Side-chain swaps in a minibinder for a phosphoesterase

The target is a phosphoesterase from an Armatimonadota bacterium.

Target sequence: MKVGIVSDTHDHLENLAEAIRLLNARGVELVLHLGDWVAPFVPVFMTKTAPEPLRCPVKGIFGNNDGDHFLFLQVIAREQTGIEIRKTLLPLELDGRRIVCYHGTEPEITEALVASKRWDVVFAGHTHEAGTREVDGVLHVNPGSLSGIRGGKPGGPATFALYDTATGEAEIITLGE

Starting binder sequence: MRIYRARLGKGGEEFVEKYLAENSKYLKLVMETKYMKVYKLDYEDYVGFVMFYYDEEYDPYDYIEIIEYRR

A model of the two together, with the target as the first chain:
């Protein structure tokens, strides 16, 4: 299964539209959004109003900048997005891969998830610093951010990740490269 | 980043009309559904979005959300 991992979109609809086009072109079968959407229209954009809407399901979690979670959930239900969003952790098992999603707000929690020996893959964002690392057979993937905002300023790299459950390998995709 | 949210209720239509009239040169409609209008905001040192969320069958402009980033 080809999985797309996006995070920290922060309402940057142009970058998000390009990422969706690439995710569709790559034949992604599930998208995991690690939080900091920030506005409730972002999931509606992804599934309905983008120039090329995403062709696969989305599951996600909230991040530290996601505001009124109740309003958020009302909007995505009323707009019939089909999106499931959990508050803090999203555990999954896909093709025998034990996966956990966490926004990454508390780095000690990210490290605990990686060290717990309960997961094959930990998806955690928040820092906007894309990358992968492997610790004792556990893959930690930070997809980076689609916002293009780093340290409160525009012009940073916009990235997302791909994960293939068949190979257990991840790839960071930078927009505009 | 600053986020403003308010339930507009009975004054909502008048508030929205006034807001759009006063700020129209800074706003560009970028998304619309049956239930919402979303504008890109570009005002002096700020960029962001304004979302009007409403149900035309009951009470238009139930909510407003403004999200701003300092440039």
């Amino acid at each position: 299964m080809k999985v797309g991992i996006v995070s920290d979109t922060h309402d940057h609809l142009e970058n998000l539209a390009e990422a969706i086009r690439l995710l569709n072109a790559r034949g992604v079968e599930l998208v995991l959004h690690l939080g900091d959407w920030v506005a409730p229209f972002v999931p509606v954009f992804m599934t309905k109003t983008a120039p090329e809407p995403l062709r696969c399901p989305v599951k996600g979690i909230f991040g530290n900048n996601d505001g009124d979670h109740f309003l958020f959930l009302q909007v995505i239900a009323r707009e019939q997005t089909g999106i499931e969003i959990r508050k803090t952790l999203l555990p999954l098992e896909l093709d025998g891969r034990r996966i956990v999603c966490y926004h990454g707000t508390e780095p000690e929690i990210t490290e605990a998830l990686v060290a717990s020996k309960r997961w094959d893959v930990v998806f955690a964002g928040h820092t906007h610093e894309a990358g992968t690392r492997e610790v004792d057979g556990v893959l930690h993937v930070n997809p980076g951010s689609l916002s293009g905002i780093r340290g409160g300023k525009p012009g940073g790299p916009a990235t997302f990740a791909l994960y293939d459950t068949a190979t257990g390998e991840a790839e960071i995709i930078t927009l505009g490269e | 980043m600053r986020i403003y949210r308010a339930r507009l209720g009975k004054g909502g239509e008048e508030f929205v009309e006034k807001y759009l009239a006063e700020n129209s040169k800074y706003l560009k409609l970028v998304m619309e559904t049956k239930y919402m209008k979303v504008y890109k905001l570009d005002y002096e040192d700020y960029v962001g979005f304004v979302m009007f969320y409403y149900d035309e069958e009951y009470d238009p402009y139930d909510y407003i959300e403004i999200i701003e980033y300092r440039r």

All the structures and binding effects described here are inferred by computation, and none has been measured.

The first mutant makes two swaps in the binder, M36W and Y69T, and is predicted to be damaging. In the starting design, Met36 on strand 3 lies against the target's Phe41 and Glu79, while Tyr69 on strand 5 hydrogen-bonds to the target's Asp11 and His10 backbone and touches Ile149. The mutant cannot be placed reliably on the target, so its contacts are unknown. Tryptophan may be too bulky, or threonine too short. The start remains the working design.

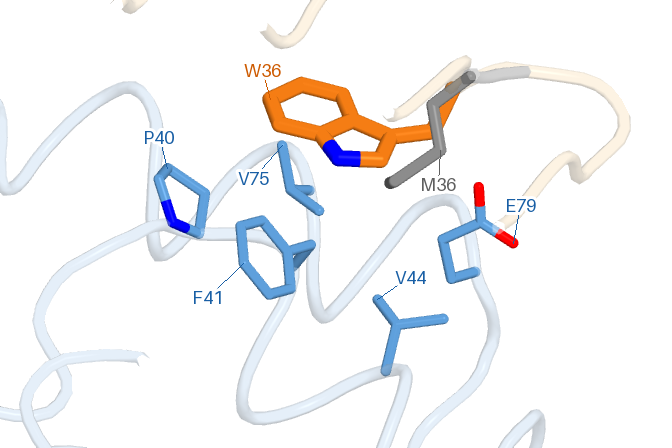
M36W near the target's Pro40, Phe41, Val44, Val75 and Glu79, with the old side chain gray, the new one orange and target residues blue. Throughout, dashed lines are the polar contacts of just the one model drawn; only those that persist from model to model count as bonds in the text.

F49Y with I64L is predicted to be advantageous. On strand 4, the binder's Tyr49 meets the target's Asp11, Leu13 and Phe41, just as phenylalanine did. Binder position 64 makes no lasting contact either way. An added hydroxyl could suit a site that is partly greasy and partly polar, but the contacts do not explain the gain. Both swaps enter the working design.

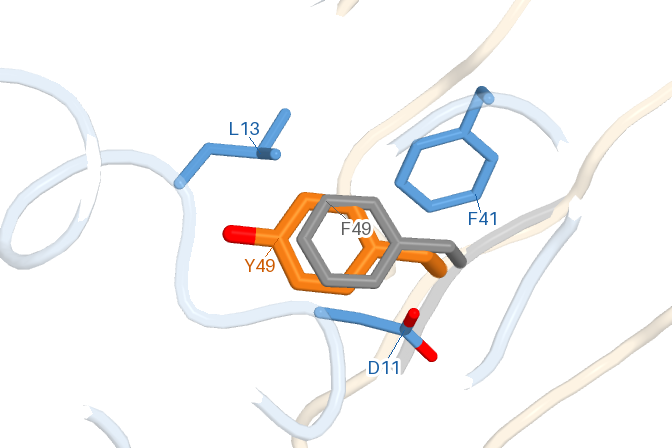
F49Y beside the target's Asp11, Leu13 and Phe41.

Together, M1V, P60L and I66T are predicted to be highly advantageous. Binder residue 1, in a loop, moves from the target's Asn65 to His10, and position 60 stays out of contact. On strand 5, Ile66 had no stable partner, whereas Thr66 rests against the target's Asp11 and hydrogen-bonds to it. Pairing a hydroxyl with a carboxylate is a plausible source of the gain, although removing a proline may also steady the strand. All three swaps are carried forward.

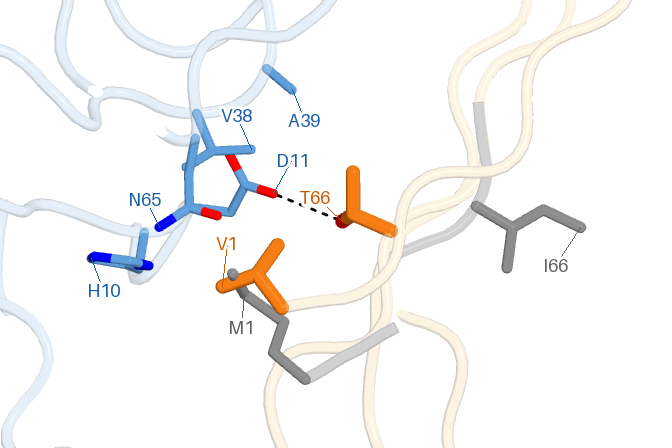
M1V and I66T with the target's His10, Asp11, Val38, Ala39 and Asn65.

The prediction for V30M with Y53I is that the pair is damaging. Binder position 30 only grazes the target in either form. On strand 4, the binder's Tyr53 spans the target's Val75, Arg78 and Glu79, while isoleucine touches Leu71 and Val75 and loses the charged pair. The shorter side chain seems to cover less of this helix. The binder's Arg5 also loses its salt bridge to the target's Asp68. Neither swap is kept.

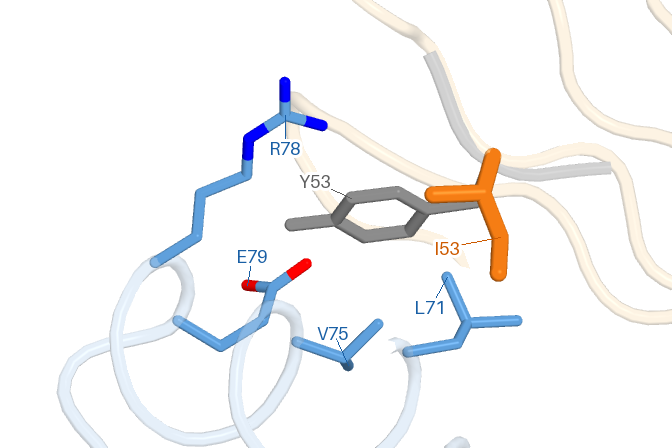
Y53I against the target's Leu71, Val75, Arg78 and Glu79.

Combining M31F and Y35Q is also predicted to be damaging. The binder's Met31, on strand 2, nestles among the target's Phe41, Val44, Phe45 and Thr49, and phenylalanine trades Val44 for Leu13. On strand 3, the binder's Tyr35 leans on the target's Arg78, whereas glutamine merely brushes Glu79. The cost could come from a stiffer fit in the hydrophobic patch or from losing a ring beside the arginine. The working design stands.

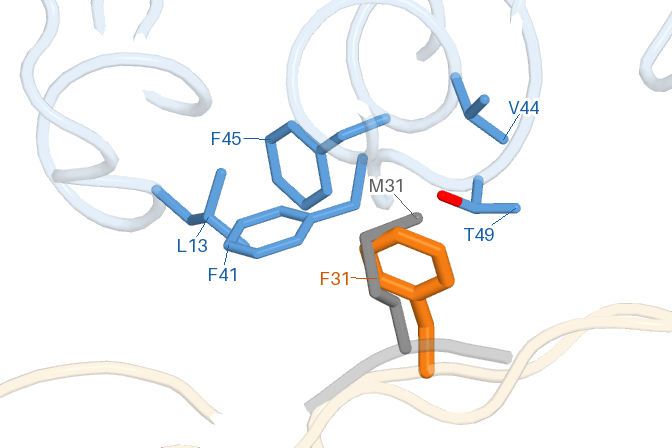
M31F among the target's Leu13, Phe41, Val44, Phe45 and Thr49.

Y53F and T66S make a mutant that is predicted to be damaging. The binder's Phe53 keeps the target's Val75 and Arg78 but lets go of Glu79. Its Ser66 still hydrogen-bonds to the target's Asp11 but no longer sits snugly against it, and its Tyr49 loses a hydrogen bond to the Asp11 backbone that is present in the working design. These losses suggest that even a hydroxyl or a methyl group can matter. Both swaps are dropped.

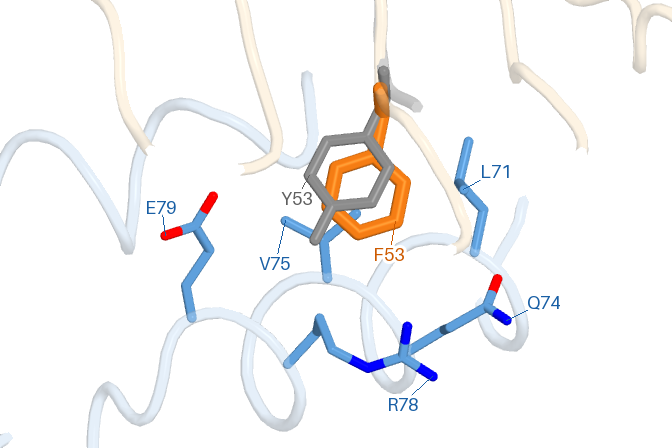
Y53F with the target's Leu71, Gln74, Val75, Arg78 and Glu79.

Swapping in Y49I and E68W is predicted to be damaging. The binder's Ile49 retains the target's Asp11, Leu13 and Phe41, but its side chain cannot hydrogen-bond to the Asp11 backbone. On strand 5, Trp68 removes a negative charge close to the target's Asp11, bonds to the His10 backbone and reaches His12 and Ile149. That looks attractive, so the lost bond at binder position 49 is a reasonable suspect, though the tryptophan may have costs of its own. The mutant is set aside.

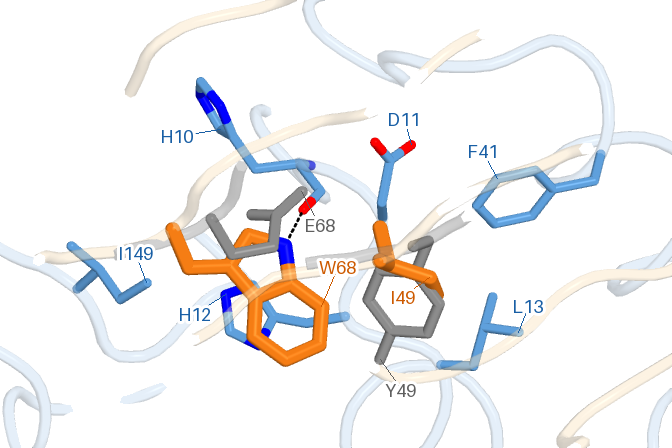
Y49I and E68W near the target's His10, Asp11, His12, Leu13, Phe41 and Ile149.

K40D paired with D55N is predicted to be damaging. The binder's Lys40 only skims the target's Glu14, and aspartate makes no stable contact there. On strand 4, the binder's Asp55 forms a salt bridge with the target's Arg78, which asparagine reduces to a hydrogen bond. Both swaps plausibly worsen the match of charges, and neither is retained.

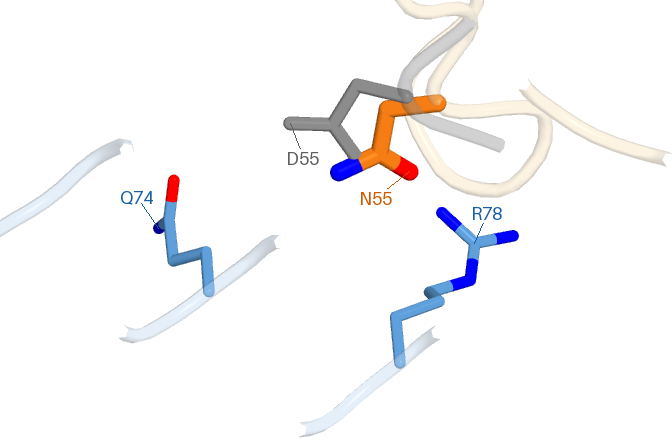
D55N beside the target's Gln74 and Arg78.

A mutant carrying R5E, K40M and E56A is predicted to be damaging. On strand 1, the binder's Arg5 touches the target's Leu71 and forms a salt bridge with Asp68. Glutamate does neither, and would be expected to repel the aspartate. The other swaps remove faint contacts with the target's Glu14 and Arg78, and the whole binder shifts. The charge reversal is the likeliest cause, though it is not tested alone. The working design is unchanged.

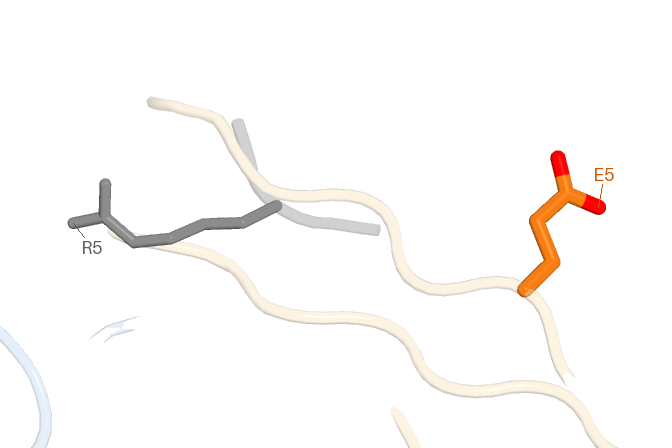
R5E, with the old binder laid onto the new pose and no target residue close enough to be drawn.

When K40Y accompanies Y53I, the result is predicted to be damaging. The binder's Tyr40 finds no lasting partner, and its Ile53 holds only the target's Val75, again giving up Arg78 and Glu79. Seeing the same loss with a different companion swap strengthens the case for tyrosine at binder position 53. These swaps are discarded.

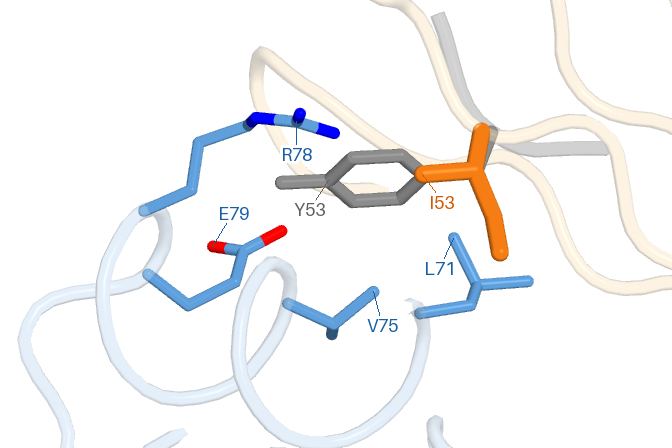
Y53I near the target's Leu71, Val75, Arg78 and Glu79.

Y35M plus Y54M is predicted to be damaging. The binder's Met35 still lies along the target's Arg78, but Met54 loses tyrosine's light touch on it. The binder's Tyr53 also slips off that arginine as Tyr58 moves in. The aromatic rings may help organize this part of the interface, although the contacts give no clear explanation. Both tyrosines stay.

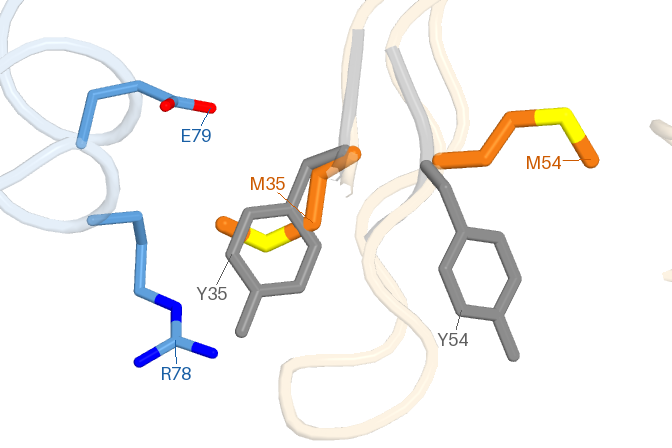
Y35M and Y54M with the target's Arg78 and Glu79.

E32F with Y49R is predicted to be tolerated, performing about as well as the working design. Binder position 32 is at the fringe of the target's Thr49 either way. The binder's Arg49 keeps the contacts with the target's Asp11 and Phe41 and the hydrogen bond to the Asp11 backbone, while exchanging Leu13 for a salt bridge with Glu14. Compared with isoleucine, this suggests that a long side chain with a hydrogen-bond donor suits the site. With no clear gain, the working design stays as it is.

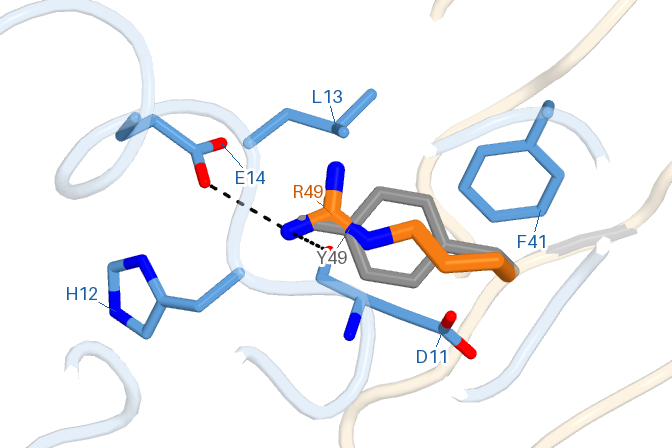
Y49R among the target's Asp11, His12, Leu13, Glu14 and Phe41.

Making E68G and Y69T together is predicted to be damaging. The binder's Glu68 lies against the target's His10 and Asp11, and its Tyr69 against Ile149 and Pro154. Neither replacement keeps a stable contact, and the binder's Tyr49 loses its bond to the Asp11 backbone. Any relief of charge repulsion is apparently outweighed by loosening the end of strand 5. Neither swap goes forward.

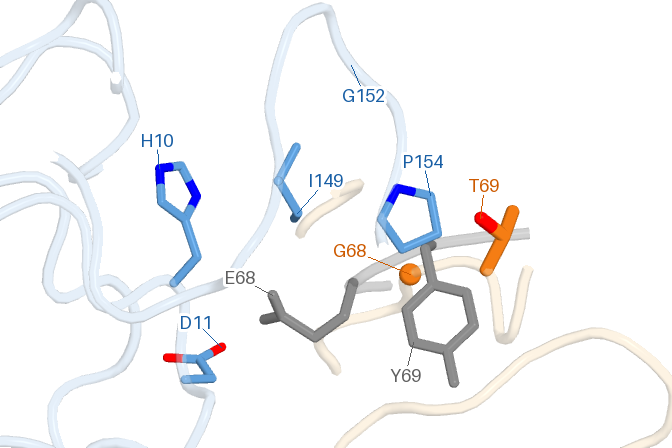
E68G and Y69T near the target's His10, Asp11, Ile149, Gly152 and Pro154.

The pairing of M51G and E65K is predicted to be advantageous. Glycine gives up the contact between the binder's Met51, on strand 4, and the target's Phe41, while binder position 65 has no lasting partner before or after. Nearby, the binder's Tyr53 gains the target's Pro40 and Leu71, and its Tyr35 gains Glu79. Removing the methionine may let the sheet settle differently, but the charge change could also contribute. This becomes the working design.

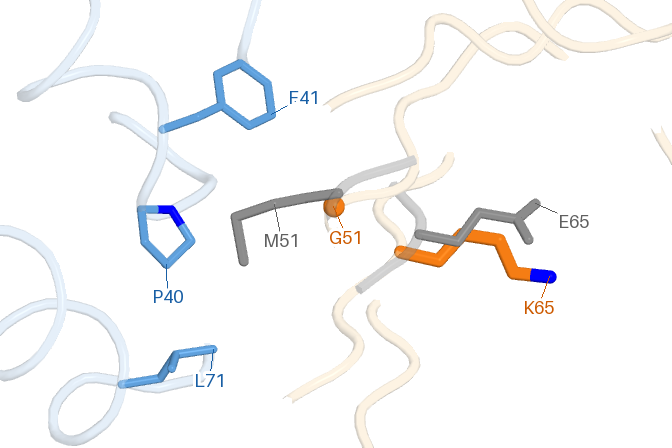
M51G beside the target's Pro40, Phe41 and Leu71.

R5N with M36A is predicted to be severely damaging. In the working design, Arg5 forms its salt bridge with the target's Asp68, and Met36 lies among the target's Phe41, Val44 and Glu79. The mutant has no trustworthy placement. Shortening both side chains probably removes two separate anchors, whose shares of the loss cannot be told apart. It is not taken further.

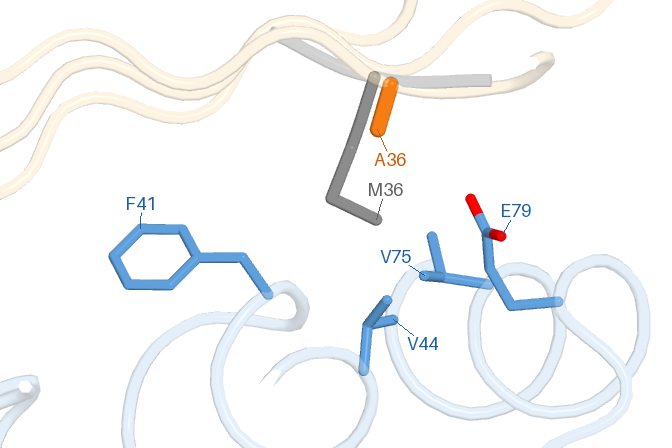
M36A with the target's Phe41, Val44, Val75 and Glu79.

For V30I, V38E and Y69K, the combined effect is predicted to be strongly damaging. The binder's Ile30 now reaches the target's Phe41, and Glu38, on strand 3, touches that ring as valine did. Its Lys69 loses a faint contact with the target's Gly152, and its Thr66 no longer bonds to Asp11. Pressing a carboxylate against a hydrophobic ring is a likely penalty, since the charge gives up water without gaining a partner. All three swaps are dropped.

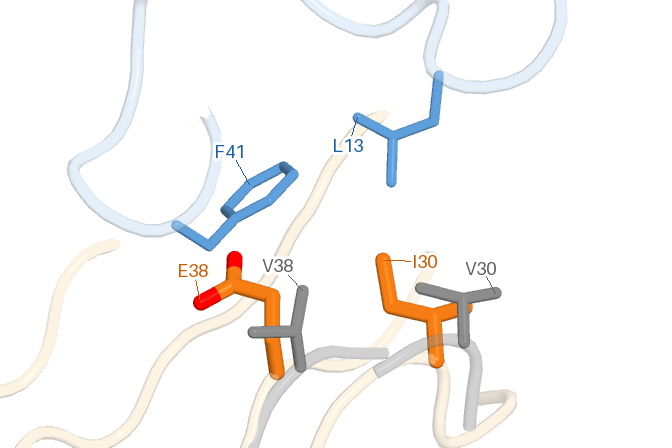
V38E and V30I near the target's Leu13 and Phe41.

M36S alongside E68K is predicted to be damaging. The binder's Ser36 hydrogen-bonds to the target's Glu79 but abandons Phe41 and Val44. Its Lys68 keeps the target's Ile149 but loses the hydrogen bond that glutamate makes to His10 in the working design. The new bond from serine seems not to repay these losses, and neither swap is adopted.

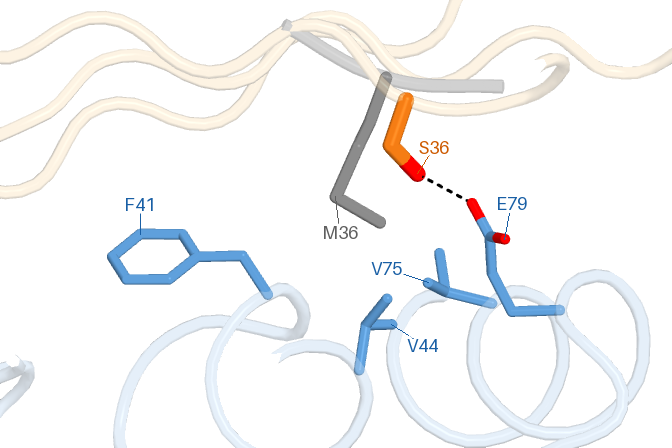
M36S beside the target's Phe41, Val44, Val75 and Glu79.

The best design overall carries M1V, F49Y, M51G, P60L, I64L, E65K and I66T. It is predicted to be far better than the start, with a confidently modelled interface.

Final binder sequence: VRIYRARLGKGGEEFVEKYLAENSKYLKLVMETKYMKVYKLDYEDYVGYVGFYYDEEYDLYDYLKTIEYRR

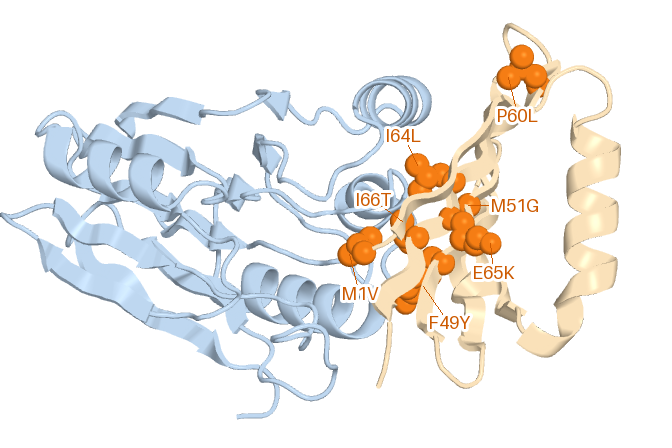
The final complex, with the target pale blue, the binder pale orange and the side chains that differ from the start as orange spheres.

Because every mutant combines swaps, the preferences at single positions remain inferences. The predictions favor covering the target's Phe41 and its hydrophobic neighbors with the binder's Met31, Met36 and Val38, with glycine at 51 possibly leaving room for a closer fit. Around the target's His10 and Asp11 they favor hydrogen bonding, supplied by the binder's Thr66, Glu68 and Tyr49, with arginine tolerated at 49. Along the target helix from Leu71 to Glu79 they favor tyrosines at binder positions 35 and 53. They also favor two salt bridges, from the binder's Arg5 to the target's Asp68 and from the binder's Asp55 to the target's Arg78.

The predictions argue against breaking those salt bridges, placing an acid at binder position 38, making 36 much larger or smaller, or stripping the side chains at 68 and 69. They favor a binder that keeps the Phe41 patch under nonpolar cover and gives the surrounding polar residues matching partners.